The target is a bacterial VapC family toxin from a type II toxin-antitoxin system.

Target sequence: MIVADTHLIAYLAMPSPYTEEAERLLVRDPEWVAPVLWRSEFRNALALYLRKGLIRFEQALDIQAEMESLFQGKEYEVASLDVLSLIN

Starting nanobody, numbered sequentially along its chain: QVKLQESGGGLVQPGESLTLSCAVSVRSFSDYALGWYRQAPGKQREMVASILGNGSTNYLDSVKGRFTVSRDNTKNTVKLQMNSLKPEDTAIYYCNALRLVPGGEEDYWGQGTQVTVSS

All the structures and binding effects I describe are computed, and none is measured.

## Design 1: N58Y

The sequence containing N58Y, in CDR2, is predicted to bind more loosely than the starting nanobody, which remains the incumbent. The asparagine rests against target R56. With tyrosine, the complex cannot be modelled reliably, so contacts offer no explanation.

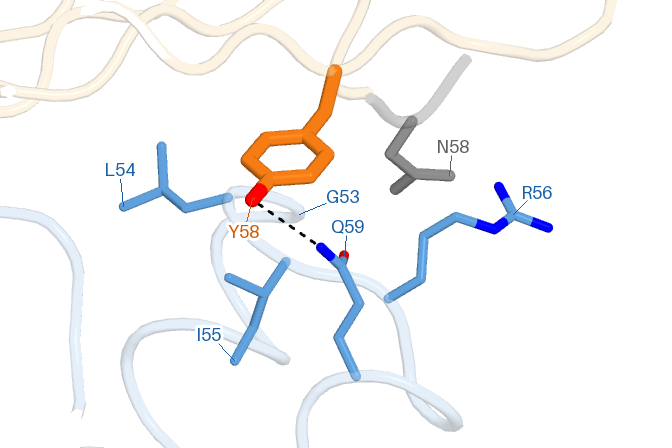
N58Y near target G53, L54, I55, R56 and Q59, with the old side chain gray, the new one orange and target residues blue. Only one of the repeated predictions is pictured each time, with dashes for its possible hydrogen bonds; the text goes by what most predictions agree on, which may be fewer bonds.

## Design 2: N58Y and L98W

My guess is that N58Y together with L98W, in CDR3, strengthens predicted binding, and both carry forward. The nanobody shifts on the target. Where leucine meets target Y49 and K52, the broad tryptophan ring also reaches L48 and L54. Y58 settles against target P15 and L54. Binder N54 moves from target P15 to P17, and binder L100 loses target Y49. Since N58Y alone fares worse, I suspect tryptophan supports the new arrangement, although it is never tried by itself.

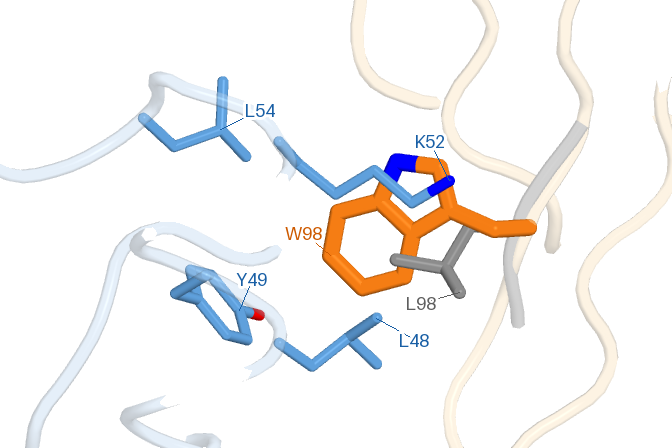
L98W among target L48, Y49, K52 and L54, with the old binder superimposed on the new pose.

## Design 3: A33I

Next comes A33I, in CDR1: computed binding improves, and this becomes the incumbent. In the shifted pose, alanine makes no consistent contact. Isoleucine extends to target L54, plausibly filling a gap with hydrocarbon against hydrocarbon.

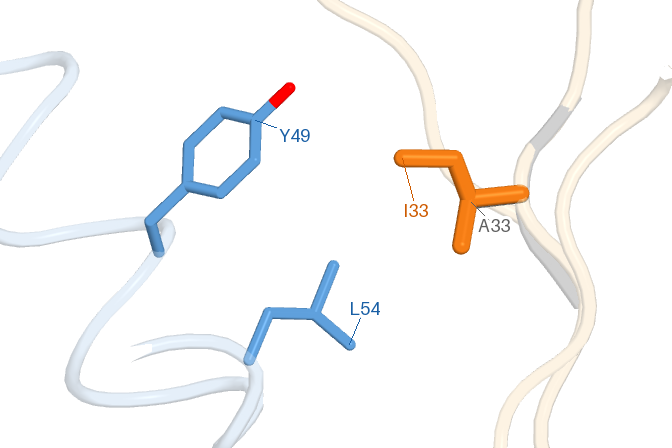
A33I beside target Y49 and L54.

## Design 4: W98V

With W98V in CDR3, predicted binding is far weaker than for the incumbent, so tryptophan stays. The valine variant has no trustworthy pose. A side chain this small probably cannot span target L48, Y49, K52 and L54 as the ring does.

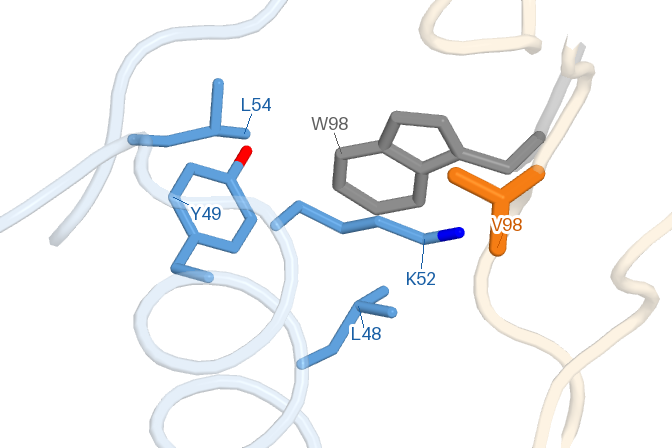
W98V with target L48, Y49, K52 and L54.

## Design 5: L100S and V101N

The sequence containing L100S and V101N, both in CDR3, is expected to bind much more loosely and is dropped. L100 now lies against target A45 and Y49, whereas serine only grazes target L48. The backbone of V101 hydrogen-bonds to target H7, which asparagine merely brushes. Losing either the nonpolar contact or the hydrogen bond could matter, and this pair cannot separate them.

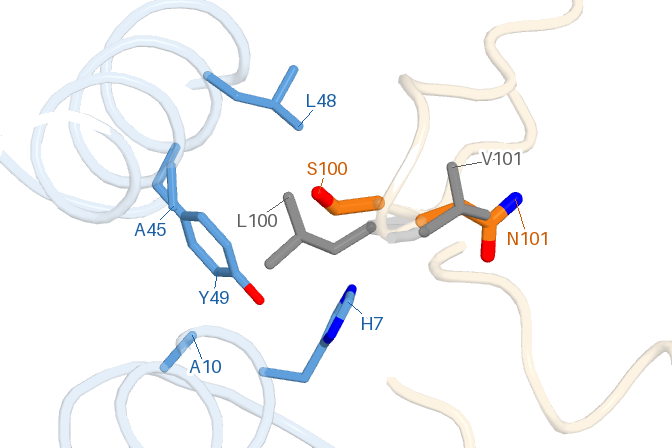
L100S and V101N near target H7, A10, A45, L48 and Y49.

## Design 6: S50A

I expect S50A, in CDR2, to leave binding essentially unchanged, and serine stays. It sits at the fringe of target K52 and L54, and alanine keeps a faint contact with L54. The hydroxyl seems to contribute little.

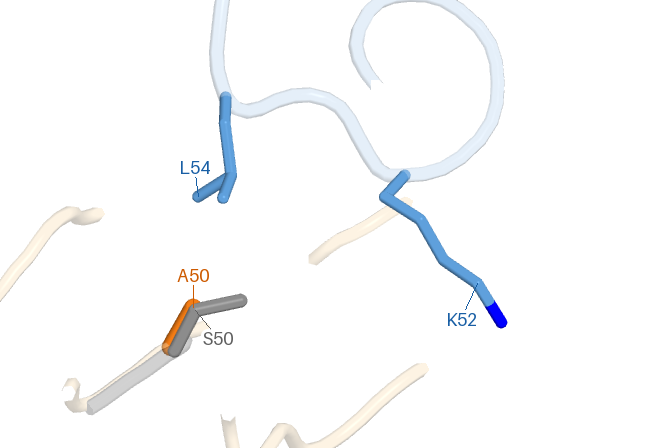
S50A beside target K52 and L54.

## Design 7: W98Y

For W98Y, back in CDR3, modelled binding worsens sharply, and the incumbent stands. Tyrosine retains target Y49, K52 and L54 but misses L48. Binder Y58 also loses target L54, and binder L100 loses target A45. An aromatic ring is apparently not enough: taken with valine, this suggests the site needs tryptophan's breadth.

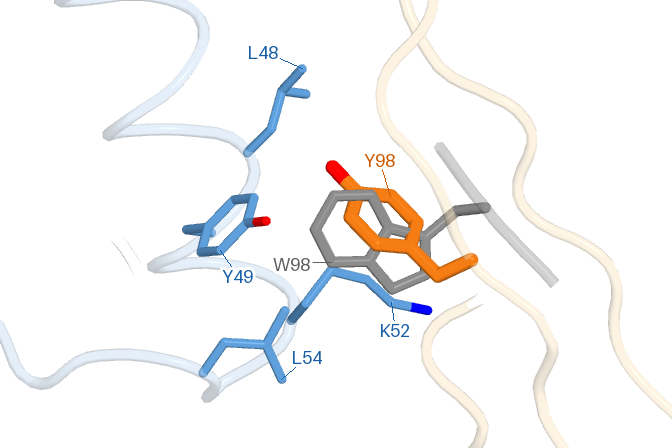
W98Y with target L48, Y49, K52 and L54.

## Design 8: Y58H and D107R

With Y58H in CDR2 and D107R in CDR3, predicted binding is far weaker than for the incumbent, and neither is kept. Y58 normally covers target P15 and L54, while D107 forms a salt bridge with target K52. Arginine might repel that lysine, and histidine offers a smaller, more polar ring. But the pose is unreliable, and I cannot divide the blame.

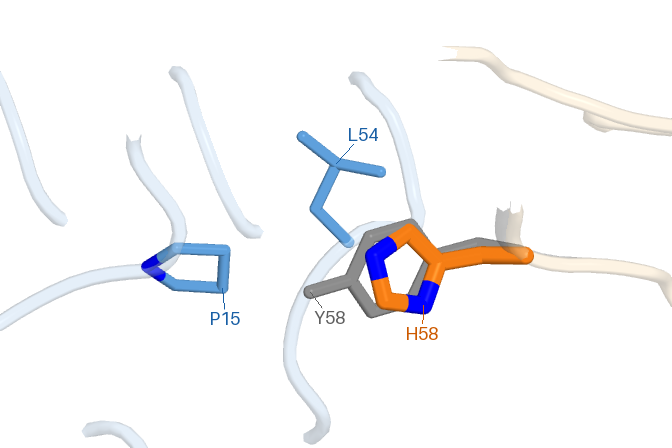
Y58H near target P15 and L54, with the variant superimposed on the earlier design's pose.

## Design 9: Y58R

The sequence containing Y58R, in CDR2, is predicted to bind more loosely, so tyrosine remains. Arginine still lies against target L54 and adds a hydrogen bond to its backbone, but gives up target P15. In this pose, an aromatic ring against proline may be worth more than that bond.

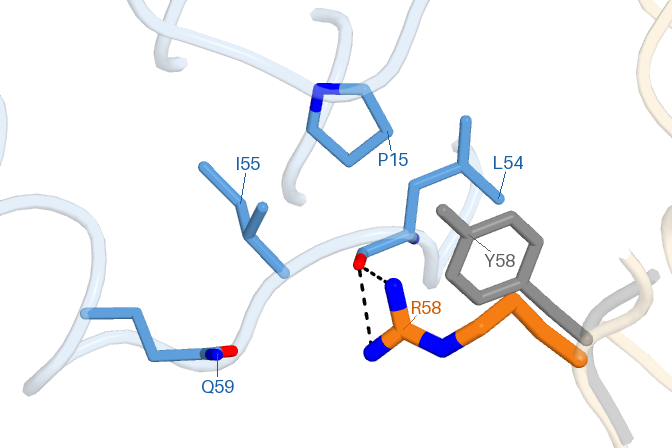
Y58R near target P15, L54, I55 and Q59.

## Design 10: N96F

My prediction is that N96F, in CDR3, greatly weakens binding, and it is set aside. Asparagine hydrogen-bonds to target K52; phenylalanine can only lean on it. Binder D31, M47 and D107 gain contacts with target Y18, L54 and K52 respectively, while binder Y58 loses target L54. Those gains seem not to repay taking a polar partner from the lysine's charged tip.

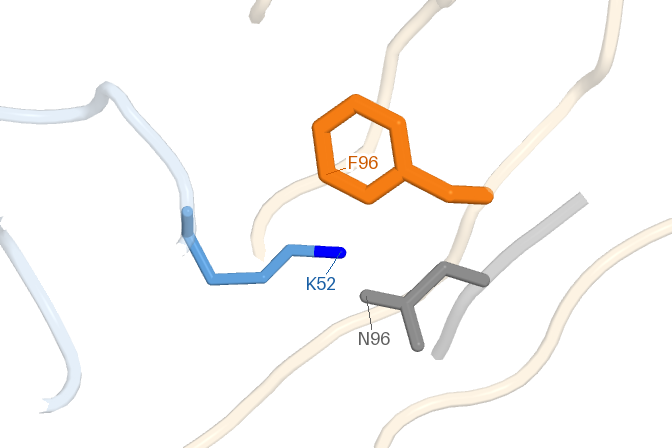
N96F beside target K52.

## Design 11: L52F

Now L52F, in CDR2: computed binding worsens, and leucine stays. Leucine lies along the target loop of P15, S16 and P17, while phenylalanine meets only S16 and P17. Binder D31 loses its hydrogen bond to target Y18, and binder I33 loses target L54. New contacts appear, including a salt bridge from binder E105 to target R51, but the bulkier ring may be unsettling its neighbours.

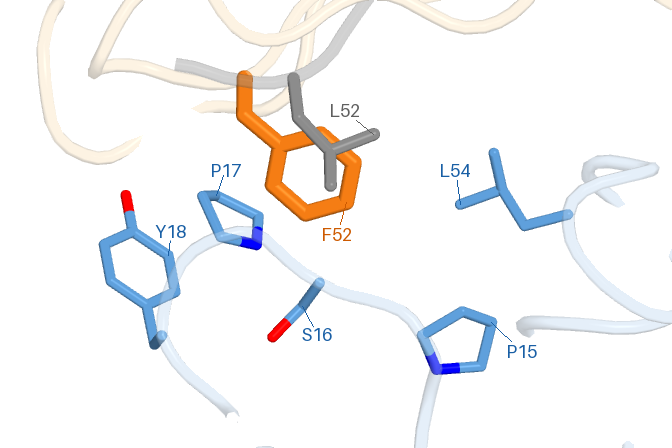
L52F near target P15, S16, P17, Y18 and L54.

## Design 12: G103L

With G103L in CDR3, predicted binding is about the same as for the incumbent, which stands. Glycine skims target H7, and leucine finds no lasting partner. Added hydrophobic surface presumably earns nothing when it has nothing to cover.

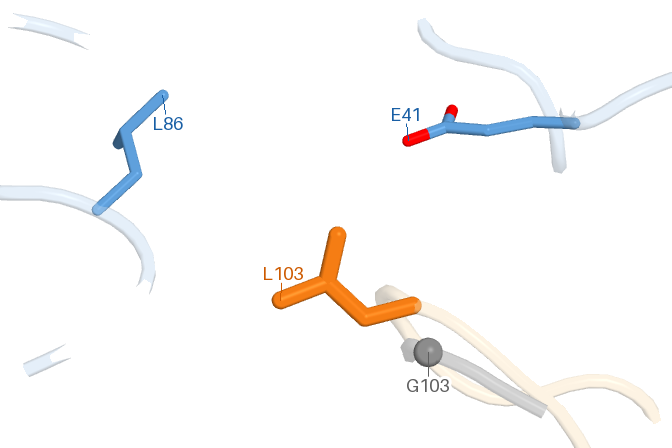
G103L with target E41 and L86.

## Design 13: E105D

The sequence containing E105D, in CDR3, is expected to bind about as tightly, and glutamate stays. Both acids rest against target L48, so this contact appears to tolerate a shorter side chain.

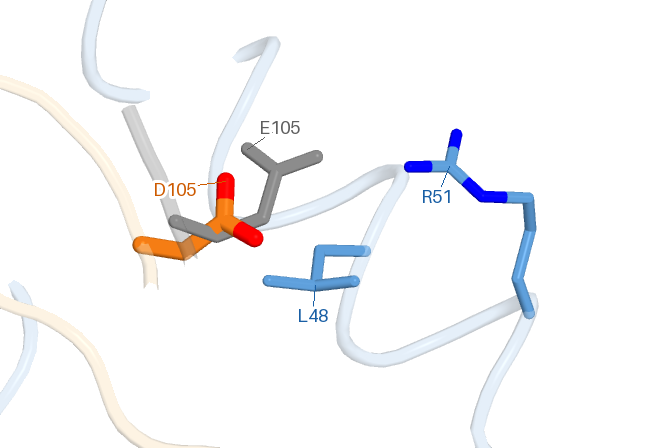
E105D beside target L48 and R51.

## Design 14: N54D and G103H

My guess is that N54D in CDR2 with G103H in CDR3 leaves predicted binding much as it is; neither carries forward. Aspartate keeps asparagine's contact with target P17. Histidine replaces glycine's glancing contact at target H7 with a hydrogen bond to target E41. That bond may add little in competition with water, or the substitutions may offset each other.

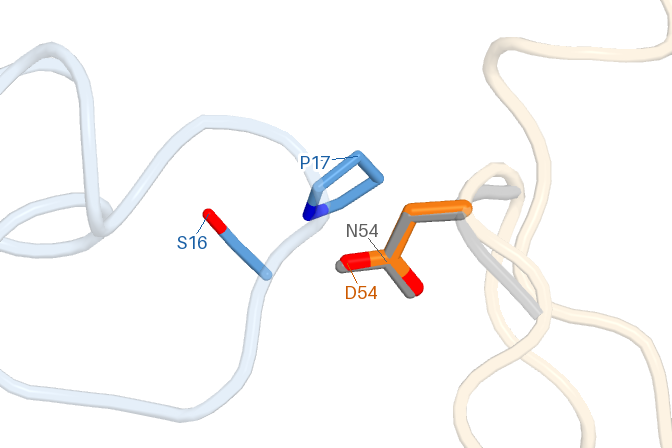
N54D beside target S16 and P17.

## Design 15: L52I

For L52I, in CDR2, modelled binding improves, and we have a new incumbent. Both isomers touch target P15, S16 and P17, so the contacts do not explain the gain. Perhaps isoleucine, which branches closer to the backbone, fits the loop more snugly.

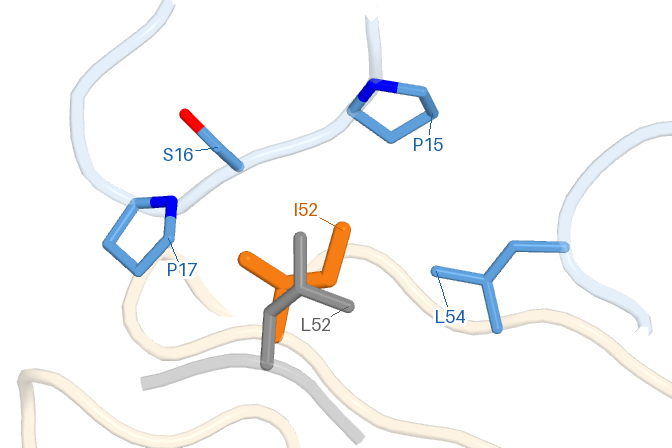
L52I near target P15, S16, P17 and L54.

## Design 16: I52Q

With I52Q at that CDR2 position, predicted binding is far weaker than for the incumbent, so isoleucine stays. Glutamine retains target P15 and S16 but loses P17. Binder M47 loses target K52, and binder Y58 loses target P15, while binder E105 and D107 gain salt bridges to target R51. I infer that a polar amide suits this proline-rich surface poorly, whatever charges pair up elsewhere.

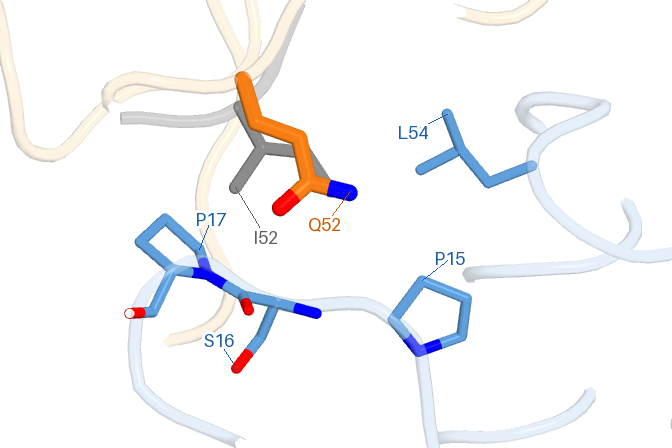
I52Q near target P15, S16, P17 and L54.

## Design 17: I52V

The sequence containing I52V, again in CDR2, is predicted to bind about as tightly, and the incumbent stands. Valine keeps target S16 and P17 but loses P15. Missing P15 therefore seems insufficient to explain phenylalanine's result. A compact, nonpolar side chain branched near the backbone fits the whole series better as an explanation.

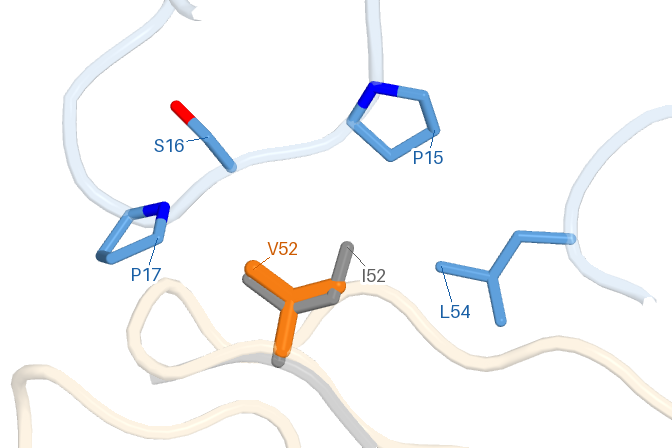
I52V near target P15, S16, P17 and L54.

## Design 18: D107T

I expect D107T, in CDR3, to weaken binding, and aspartate stays. The salt bridge to target K52 becomes a neutral hydrogen bond. Binder E105 picks up a salt bridge to that lysine, but binder N96 loses its hydrogen bond there. The lysine seems better served by its original partners.

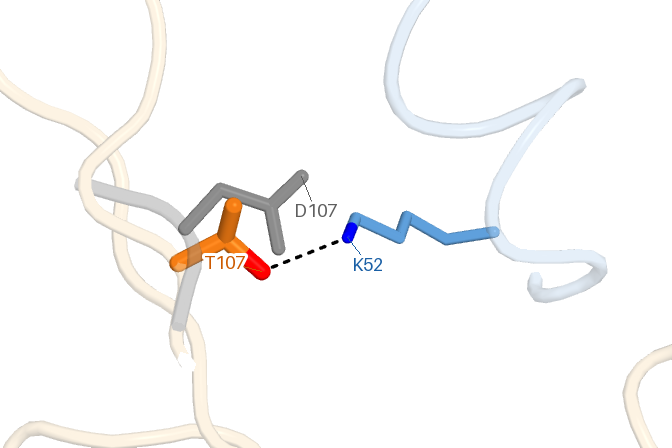
D107T beside target K52.

## What the target wants

The best design overall is design 15, carrying A33I, L52I, N58Y and L98W. It is predicted to bind far better than the starting nanobody, with moderate confidence in the modelled interface.

Its sequence: QVKLQESGGGLVQPGESLTLSCAVSVRSFSDYILGWYRQAPGKQREMVASIIGNGSTYYLDSVKGRFTVSRDNTKNTVKLQMNSLKPEDTAIYYCNAWRLVPGGEEDYWGQGTQVTVSS

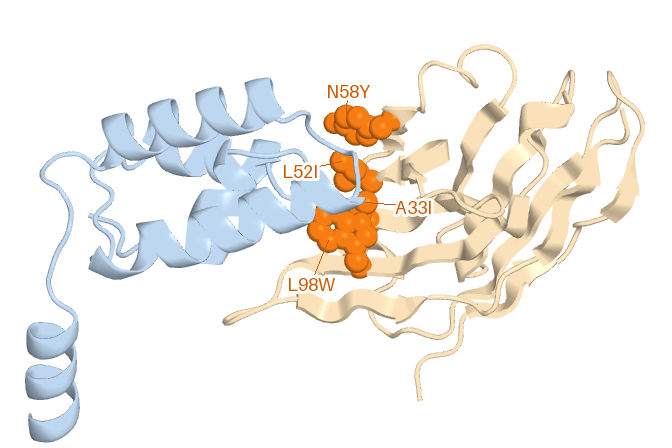
The whole final complex, with the target pale blue, the binder pale orange and side chains that differ from the start as orange spheres.

The predictions favor nonpolar coverage of the target's helical face and neighbouring loops. Binder position 98 wants tryptophan, spanning target L48, Y49, K52 and L54. Isoleucine at binder 33 adds to the cover on L54, and binder L100 lies against target A45 and Y49. Along the target's P15 to P17 loop, they favor isoleucine or valine at binder 52, and tyrosine at 58 when W98 accompanies it.

They also favor polar partners for target K52: a hydrogen bond from binder N96 and a salt bridge from binder D107. The framework joins in, with binder Y37 hydrogen-bonding to that lysine's backbone and binder M47 resting against it. Binder positions 50, 54, 103 and 105 tolerate the substitutions tried, without predicted gain.

What they discourage is a smaller side chain at binder 98, a bulky ring or polar amide at 52, arginine at 58, making 100 and 101 polar together, and stripping the polar partner at 96 or the charge at 107. A new hydrogen bond or salt bridge elsewhere is not, in these models, enough to make up for such losses.